The target is a bacterial DUF86 domain-containing protein, possibly just one domain of it. Its binding site combines a helical surface, carrying both polar and nonpolar side chains, with an adjoining loop.

Target sequence: MVNQNIIKAKIGHIESNLQRLKEKQNITLNELKKNKDAQDIIIHNLQLSIQGCIDIASHIISDQSWPVPDTLAGLFEILMEHEIISEELSNRLKEMVGFRNIIIHEYGTLDLDKVYNILNQDIQDIYSFMKQVCIYAKI

The starting design is an 83-residue minibinder: MELTPRERLIIIFQFIIRFLEDVLAAEEDDDDDDDDDEDDYLRKLIDQLRPLLDKPDITDKDFKKMDVIMYLMFNTYLDIVDR

Modelled complex:
Amino acid sequence: MVNQNIIKAKIGHIESNLQRLKEKQNITLNELKKNKDAQDIIIHNLQLSIQGCIDIASHIISDQSWPVPDTLAGLFEILMEHEIISEELSNRLKEMVGFRNIIIHEYGTLDLDKVYNILNQDIQDIYSFMKQVCIYAKI
Amino acid sequence: MELTPRERLIIIFQFIIRFLEDVLAAEEDDDDDDDDDEDDYLRKLIDQLRPLLDKPDITDKDFKKMDVIMYLMFNTYLDIVDR
Repeated sequence: MVNQNIIKAKIGHIESNLQRLKEKQNITLNELKKNKDAQDIIIHNLQLSIQGCIDIASHIISDQSWPVPDTLAGLFEILMEHEIISEELSNRLKEMVGFRNIIIHEYGTLDLDKVYNILNQDIQDIYSFMKQVCIYAKI
Repeated sequence: MELTPRERLIIIFQFIIRFLEDVLAAEEDDDDDDDDDEDDYLRKLIDQLRPLLDKPDITDKDFKKMDVIMYLMFNTYLDIVDR
């Protein structure tokens, strides 16, 4: 049985990371390109936010005794198949896993235009994920 | 000394499993039900990893799945030690 307190704690960590990102949302693209510290804060907290979503998904899958998928993106496909999240959200979260993998393996070649767009548009998908998880977990 | 990189990785995974089993054995002295959810998840991950390690011919697909399981075991371990 899923422990609501564990889910709440994981959501709290993600909310902390998202708050750090929200503090940076007024940055312009030119300011982002010039400010290495802001780049590092944004990229780090994006990575941690996406990791938090992965951790929540894996916890739900374990609670249901569903098999581990072949990829981390596959965790969100399993949640979609069981109607915990929408197909649209699953597809966007899978793209975020792809971005997370780029951060880890290709940090020096990151496209700052893409980082800027994710900061300003795609963090809403993380909020939507937490909302749909709260509905599933009856929080 | 003649181990391939894959054979060395398998030995490392086996060592990590033994370490995590020792962590779980130490946690059995704590009867708090809330603590057991992460322990149960870690046990399920180990149970999925062990058959893959025992295969006589571990495929590239198997290694991809082992990498996912290892990532999840590490994060679950961090949750256990942080509580």

All structures and binding outcomes described here are computed predictions, not measurements.

At the start, the binder meets the target through its second and third helices. Binder Tyr41 and Leu72 lie against target Ser58, binder Lys65 and Val68 sit on the loop around target Val68, and binder Tyr71 reaches target Gln51, Leu72 and Arg100. Each design is made from the current lead, the best design so far, and compared with it.

The first design pairs L45F in helix 2 with K64A in helix 3, and the predicted effect on binding is unfavorable. Binder Leu45 only grazes target Val68, as binder Lys64 does target Asp70, yet the mutant cannot be placed reliably on the target. Either the bulkier ring or the trimmed lysine could be responsible. The starting design remains the current lead.

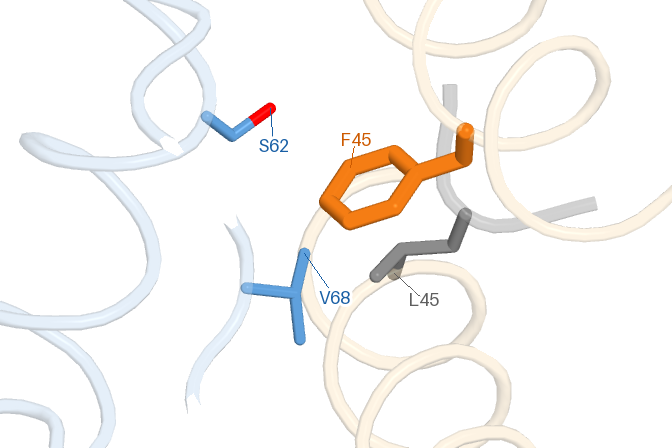
L45F beside target Ser62 and Val68, with the old side chain in gray, the new one in orange and target residues in blue. Dashes in these pictures mark polar contacts in a single prediction; the text follows the consensus of the predictions, so the two can differ.

The binder with L72V, in helix 3, should bind more avidly than the current lead. The leucine rests on target Ser58, whereas the valine hydrogen-bonds to it through the backbone and fits against target Ser62 and Val68. The whole binder shifts, moving its Tyr41 from target Ser58 and Ser62 to loop residues Ser65 and Trp66. The shorter side chain probably lets the helix settle differently. L72V is carried forward.

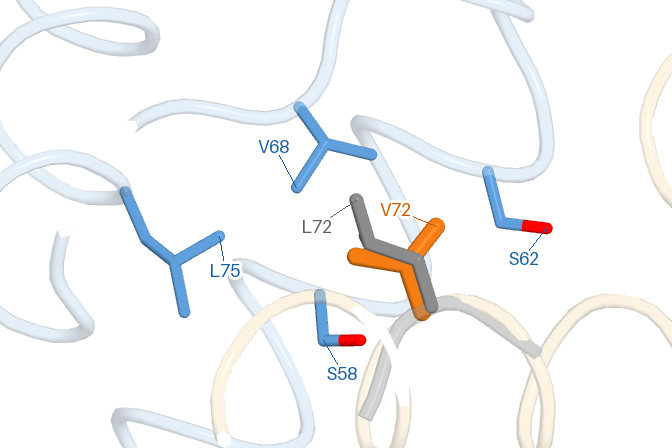
L72V with target Ser58, Ser62, Val68 and Leu75, the old binder overlaid on the new pose.

Should Y41R and L45E be adopted, the target is predicted to be held far more weakly. In the current lead, binder Tyr41 lies on target Ser65 and Trp66 and hydrogen-bonds to the latter's backbone, while binder Leu45 covers target Val68. With both helix 2 positions charged, no dependable pose emerges, perhaps because charges are costly to bury there.

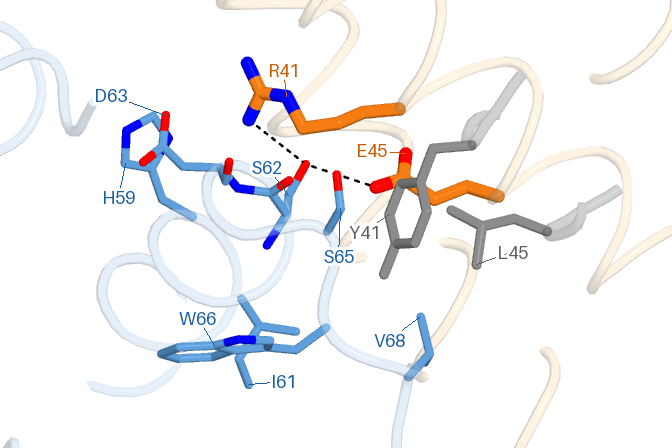
Y41R and L45E with target His59, Ile61, Ser62, Asp63, Ser65, Trp66 and Val68.

Y41H with L45M pushes predicted binding downward. Histidine keeps a ring and methionine stays nonpolar, but the binder's placement becomes uncertain. The smaller ring may not reach the backbone of target Trp66, or the flexible methionine may cover target Val68 less well than leucine.

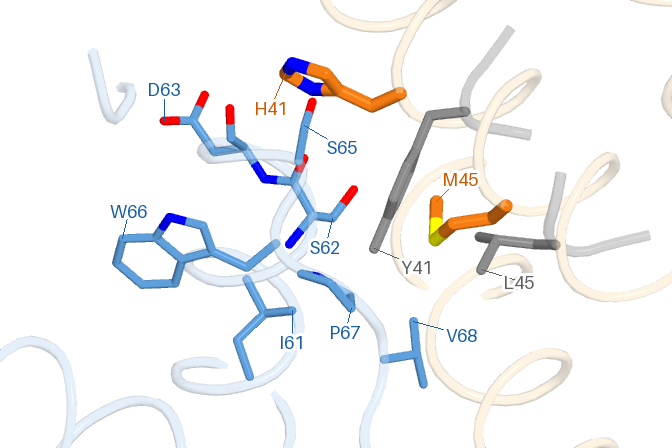
Y41H and L45M with target Ile61, Ser62, Asp63, Ser65, Trp66, Pro67 and Val68.

With L45K alone, the binder is expected to bind far less tightly. There is no trustworthy pose to inspect, but this single mutation shows that position 45 matters in itself. Leucine offers target Val68 a nonpolar partner, a role that charged lysine probably fills poorly.

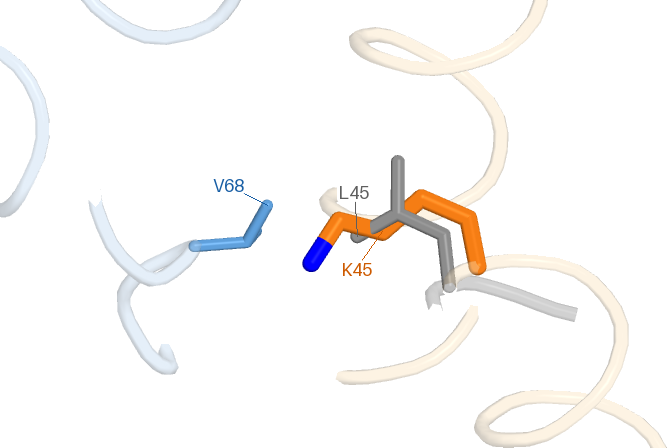
L45K beside target Val68.

Relative to the current lead, L45V with K64Y greatly weakens the modelled association. The complex is too uncertain for new contacts to be read. Valine may be too short to reach target Val68, or tyrosine too bulky where binder Lys64 merely brushes target Asp70 and Thr71.

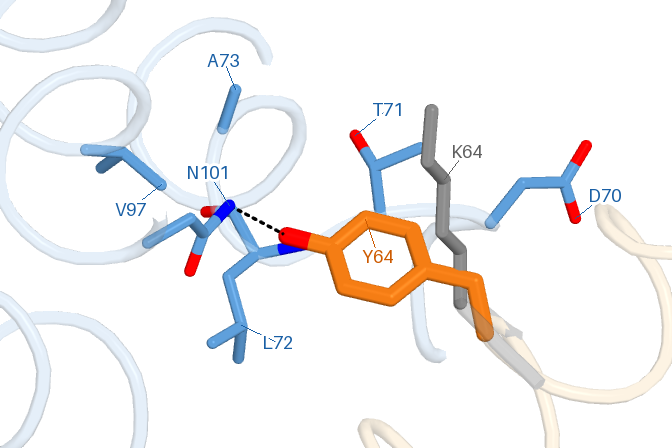
K64Y with target Asp70, Thr71, Leu72, Ala73, Val97 and Asn101.

K65I, in helix 3, is evaluated next, and the computed call is neutral. Binder Lys65 hydrogen-bonds to the backbone of target Val68 and Pro69 and forms a salt bridge with target Asp70. Isoleucine only leans on that aspartate. Gains elsewhere, including hydrogen bonds from binder Tyr71 to target Asp55, may offset the loss. The lysine stays.

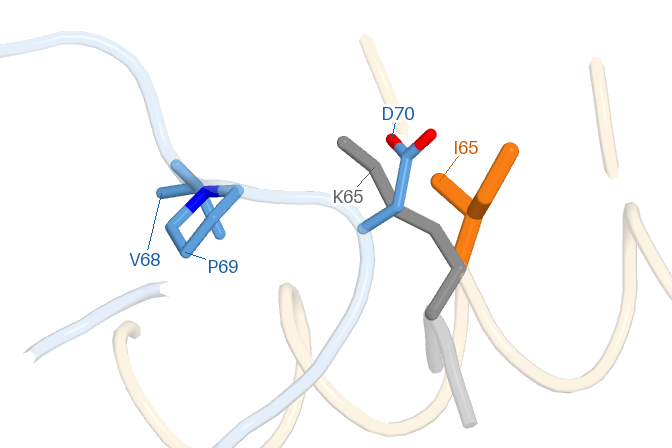
K65I with target Val68, Pro69 and Asp70.

The binder with D67E and N75Q should bind far more avidly than the current lead. Each mutation lengthens a helix 3 side chain by one methylene. Binder Glu67 keeps the contact with target Leu72 and adds a salt bridge to target Arg100. Binder Gln75 stays against target Ser58 and His59, but its hydrogen bond goes to target Lys10 instead of Ser58. Binder Val72 also gains packing against target Ser58 and Ile61. Longer reach plausibly explains the gain, though this design cannot divide the credit. Both mutations are kept.

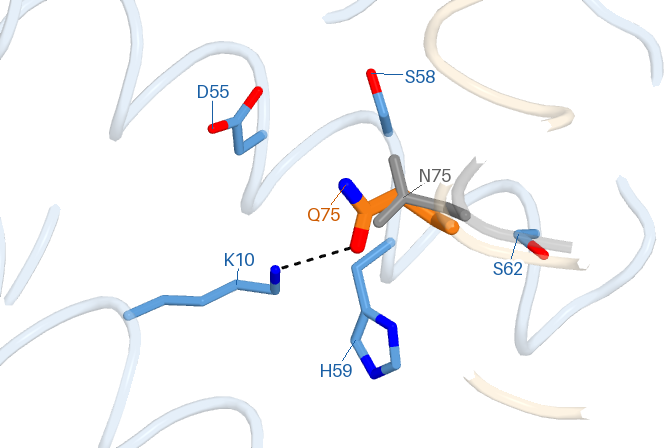
N75Q with target Lys10, Asp55, Ser58, His59 and Ser62.

If Y41T and L45F are adopted, the predicted hold on the target becomes much weaker. No convincing pose remains. Threonine probably cannot span target Ser62, Ser65 and Trp66 as tyrosine does, and phenylalanine may crowd target Val68, but the two effects are not separated.

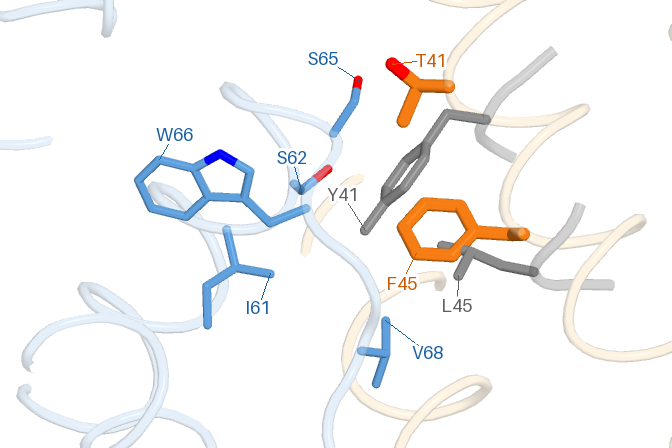
Y41T and L45F with target Ile61, Ser62, Ser65, Trp66 and Val68.

K64Y with V68I pushes computed binding sharply downward. In the current lead, binder Lys64 touches target Thr71, and binder Val68 nestles among target Val68, Pro69, Thr71, Leu72 and Leu75. The mutant has no well-defined placement. That pocket may lack room for another carbon, although the tyrosine could equally be the cause.

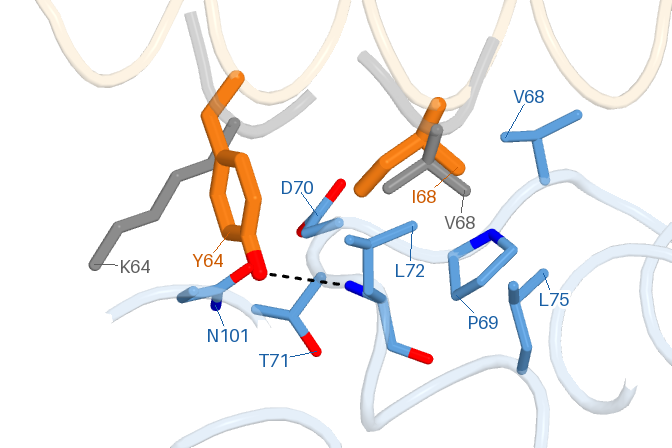
V68I and K64Y with target Val68, Pro69, Asp70, Thr71, Leu72, Leu75 and Asn101.

With K64D, the binder is expected to bind more tightly. The lysine's packing against target Thr71 gives way to an aspartate that only skims target Asp70 and Thr71. These contacts do not explain the gain, particularly with two acidic groups now near each other. K64D joins the current lead.

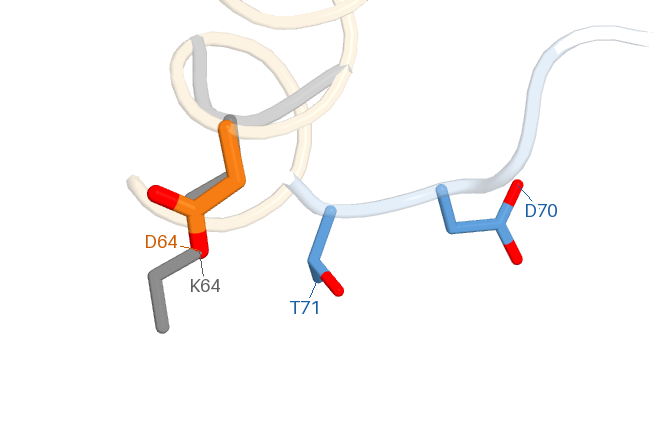
K64D beside target Asp70 and Thr71.

Compared with the current lead, E67Q weakens the predicted association. Glutamine is about the size of glutamate but uncharged, and it holds neither the salt bridge to target Arg100 nor the contact with target Leu72. Binder Tyr71 also loses touch with target Ile54. This suggests that the negative charge matters, and binder Glu67 is retained.

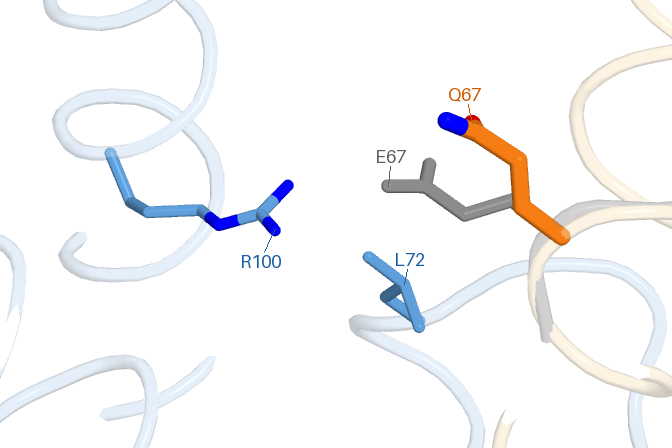
E67Q with target Leu72 and Arg100.

Y71W and D79I, both in helix 3, are evaluated together, and the prediction is favorable. Tryptophan gives up the tyrosine's hydrogen bonds to target Gln51 and Arg100, but its broader ring covers target Asp55 as well as Gln51, Ile54 and Leu72. Binder Asp79 hardly reaches the target, whereas isoleucine lies against target His59, Ser62 and Asp63. Between them, binder Gln75 gains hydrogen bonds to target Asp55 and His59. Wider packing seems to outweigh the lost bonds, and the mutations go forward as a pair.

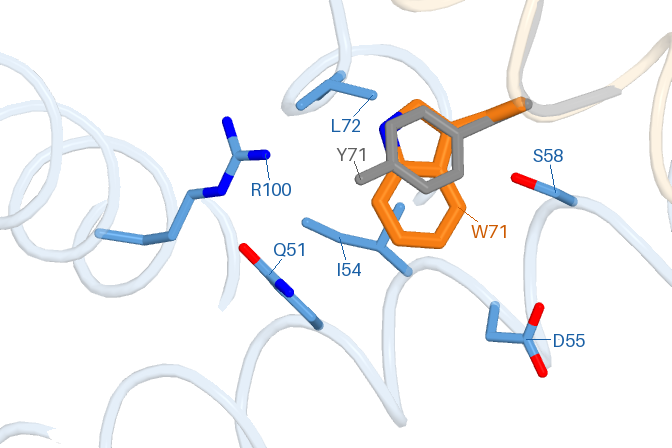
Y71W with target Gln51, Ile54, Asp55, Ser58, Leu72 and Arg100.

The binder with D30R and V68T should bind about as avidly as the current lead. Binder position 30 lies in a loop and makes no lasting target contact in either form. Threonine, shaped much like valine, keeps the same pocket contacts and adds a hydrogen bond to the backbone of target Leu72. Neither mutation is kept.

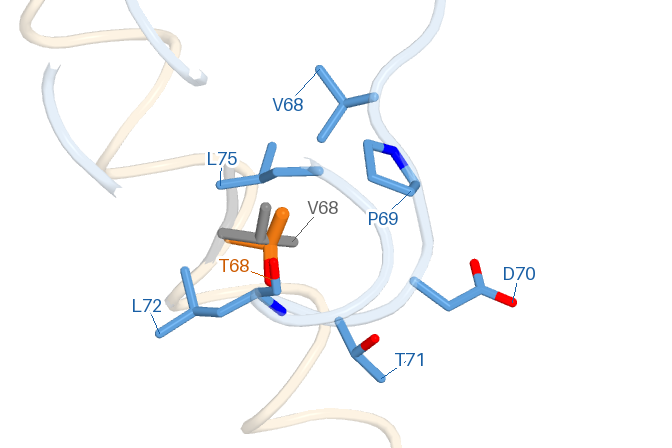
V68T with target Val68, Pro69, Asp70, Thr71, Leu72 and Leu75.

Should D30R and I46A be adopted, the target is expected to be held more weakly. Neither position engages the target before or after, and a new backbone hydrogen bond from binder Val72 to target Ser62 does not account for a loss. Since the previous design tolerates D30R, suspicion falls on I46A, which may loosen the binder's own packing around helix 2.

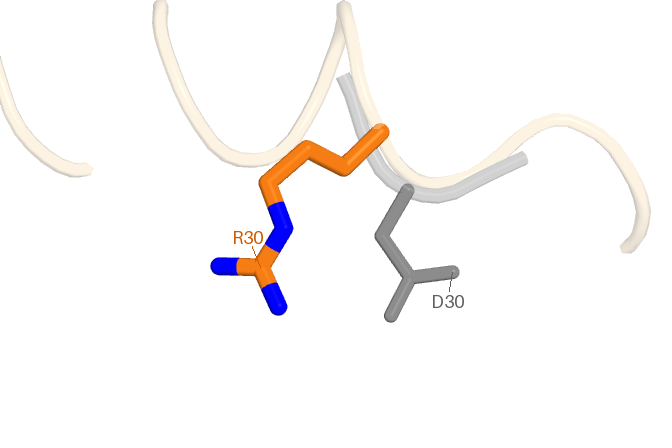
D30R, with no target residue near enough to be drawn.

M1G with V68T leaves predicted binding basically where it is. The binder's first residue has no steady partner on the target as methionine or glycine, and binder Thr68 again bonds to the backbone of target Leu72. The current lead stands.

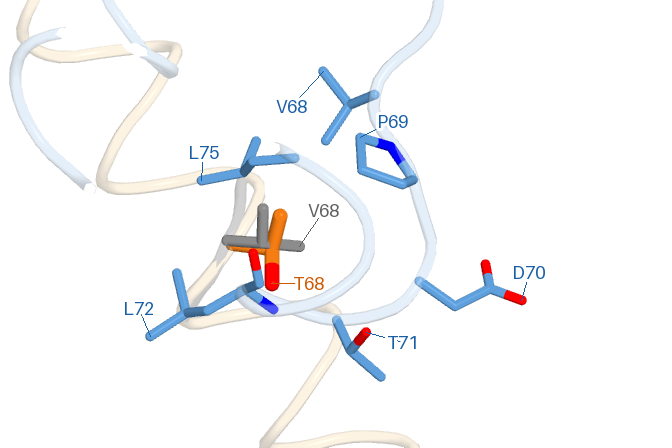
V68T among target Val68, Pro69, Asp70, Thr71, Leu72 and Leu75.

With I17V and V68T, the binder is expected to bind about as tightly as before. Position 17, in binder helix 1, stays out of the interface with either side chain, and the threonine repeats its pocket contacts. Neither is carried forward.

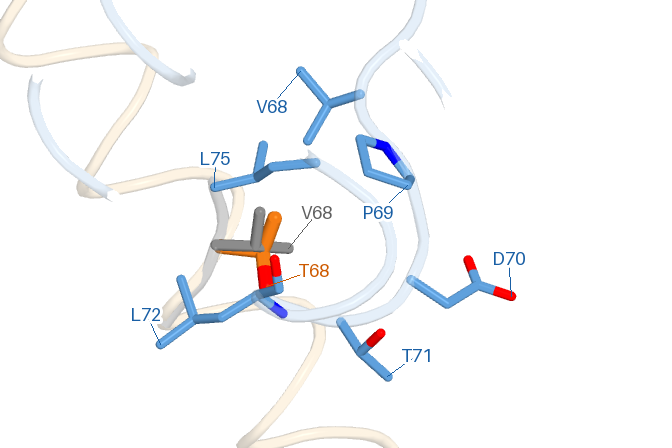
V68T shown against target Val68, Pro69, Asp70, Thr71, Leu72 and Leu75.

Relative to the current lead, V68T alone leaves the modelled association essentially unaltered. Its extra hydrogen bond to the backbone of target Leu72 thus brings no evident benefit, perhaps because it only repays the cost of taking a hydroxyl out of water. Valine stays.

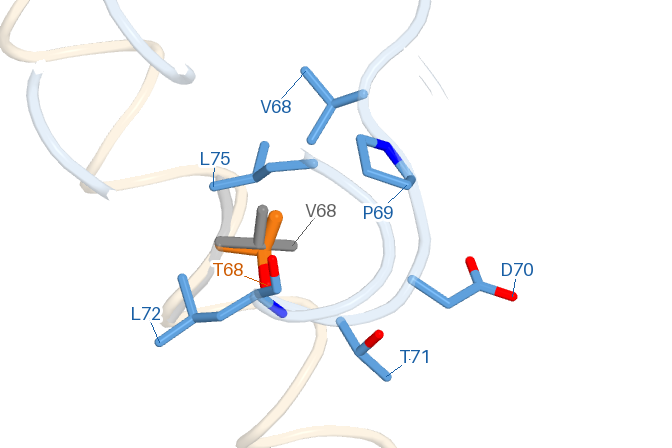
V68T beside target Val68, Pro69, Asp70, Thr71, Leu72 and Leu75.

L3P is evaluated with V68T, and the computed call is neutral. Binder position 3 is in a loop near the N-terminus, where neither leucine nor proline holds on to the target, and binder Thr68 behaves as it does alone. The current lead is unchanged.

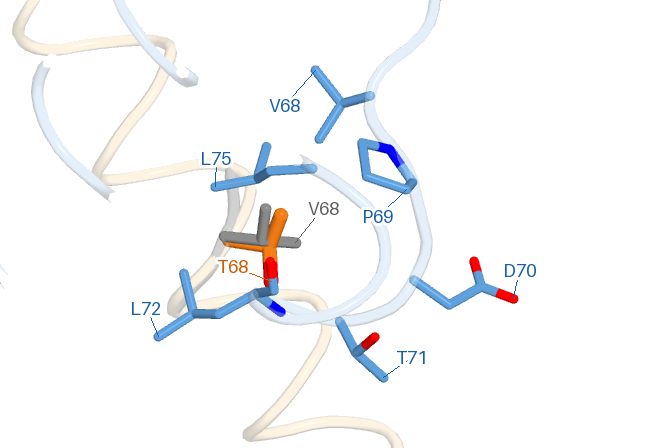
V68T and the surrounding target Val68, Pro69, Asp70, Thr71, Leu72 and Leu75.

The best design overall carries K64D, D67E, Y71W, L72V, N75Q and D79I. It is predicted to bind far better than the starting design, and its interface is modelled with confidence.

Final sequence: MELTPRERLIIIFQFIIRFLEDVLAAEEDDDDDDDDDEDDYLRKLIDQLRPLLDKPDITDKDFDKMEVIMWVMFQTYLIIVDR

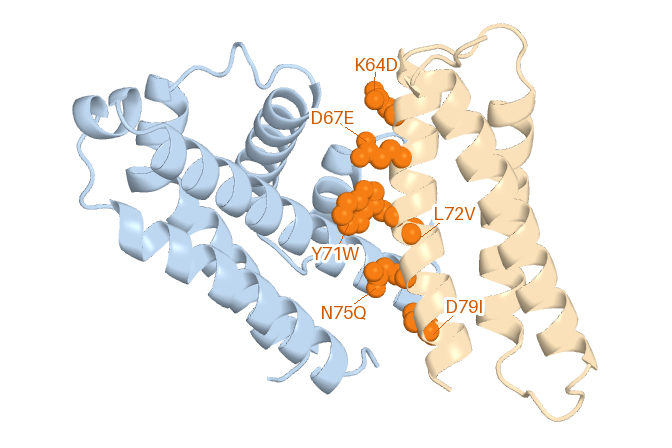
The final complex, with the target in pale blue, the binder in pale orange and side chains that differ from the start as orange spheres.

Against this target, the predictions favor an interface carried by binder helix 3, with compact side chains at its center. Valine does better than leucine at 72, and either valine or threonine suits the pocket around 68. Polar residues with enough reach flank them: glutamate at 67 for target Arg100, and glutamine at 75 for target Lys10, Asp55 and His59. Tryptophan at 71 and isoleucine at 79 are favored together, and binder Thr76 hydrogen-bonds to target Ser62. Position 65 accepts lysine or isoleucine, while 64 does best with aspartate, for unclear reasons.

On helix 2, the predictions favor keeping binder Tyr41 and Leu45 against the target loop, and probably Ile46 for support. They argue against lysine at 45 and against removing the charge at 67. The other replacements tried at 41 and 45, alanine or tyrosine at 64, and isoleucine at 68 also look best avoided, although that evidence comes only from paired mutations.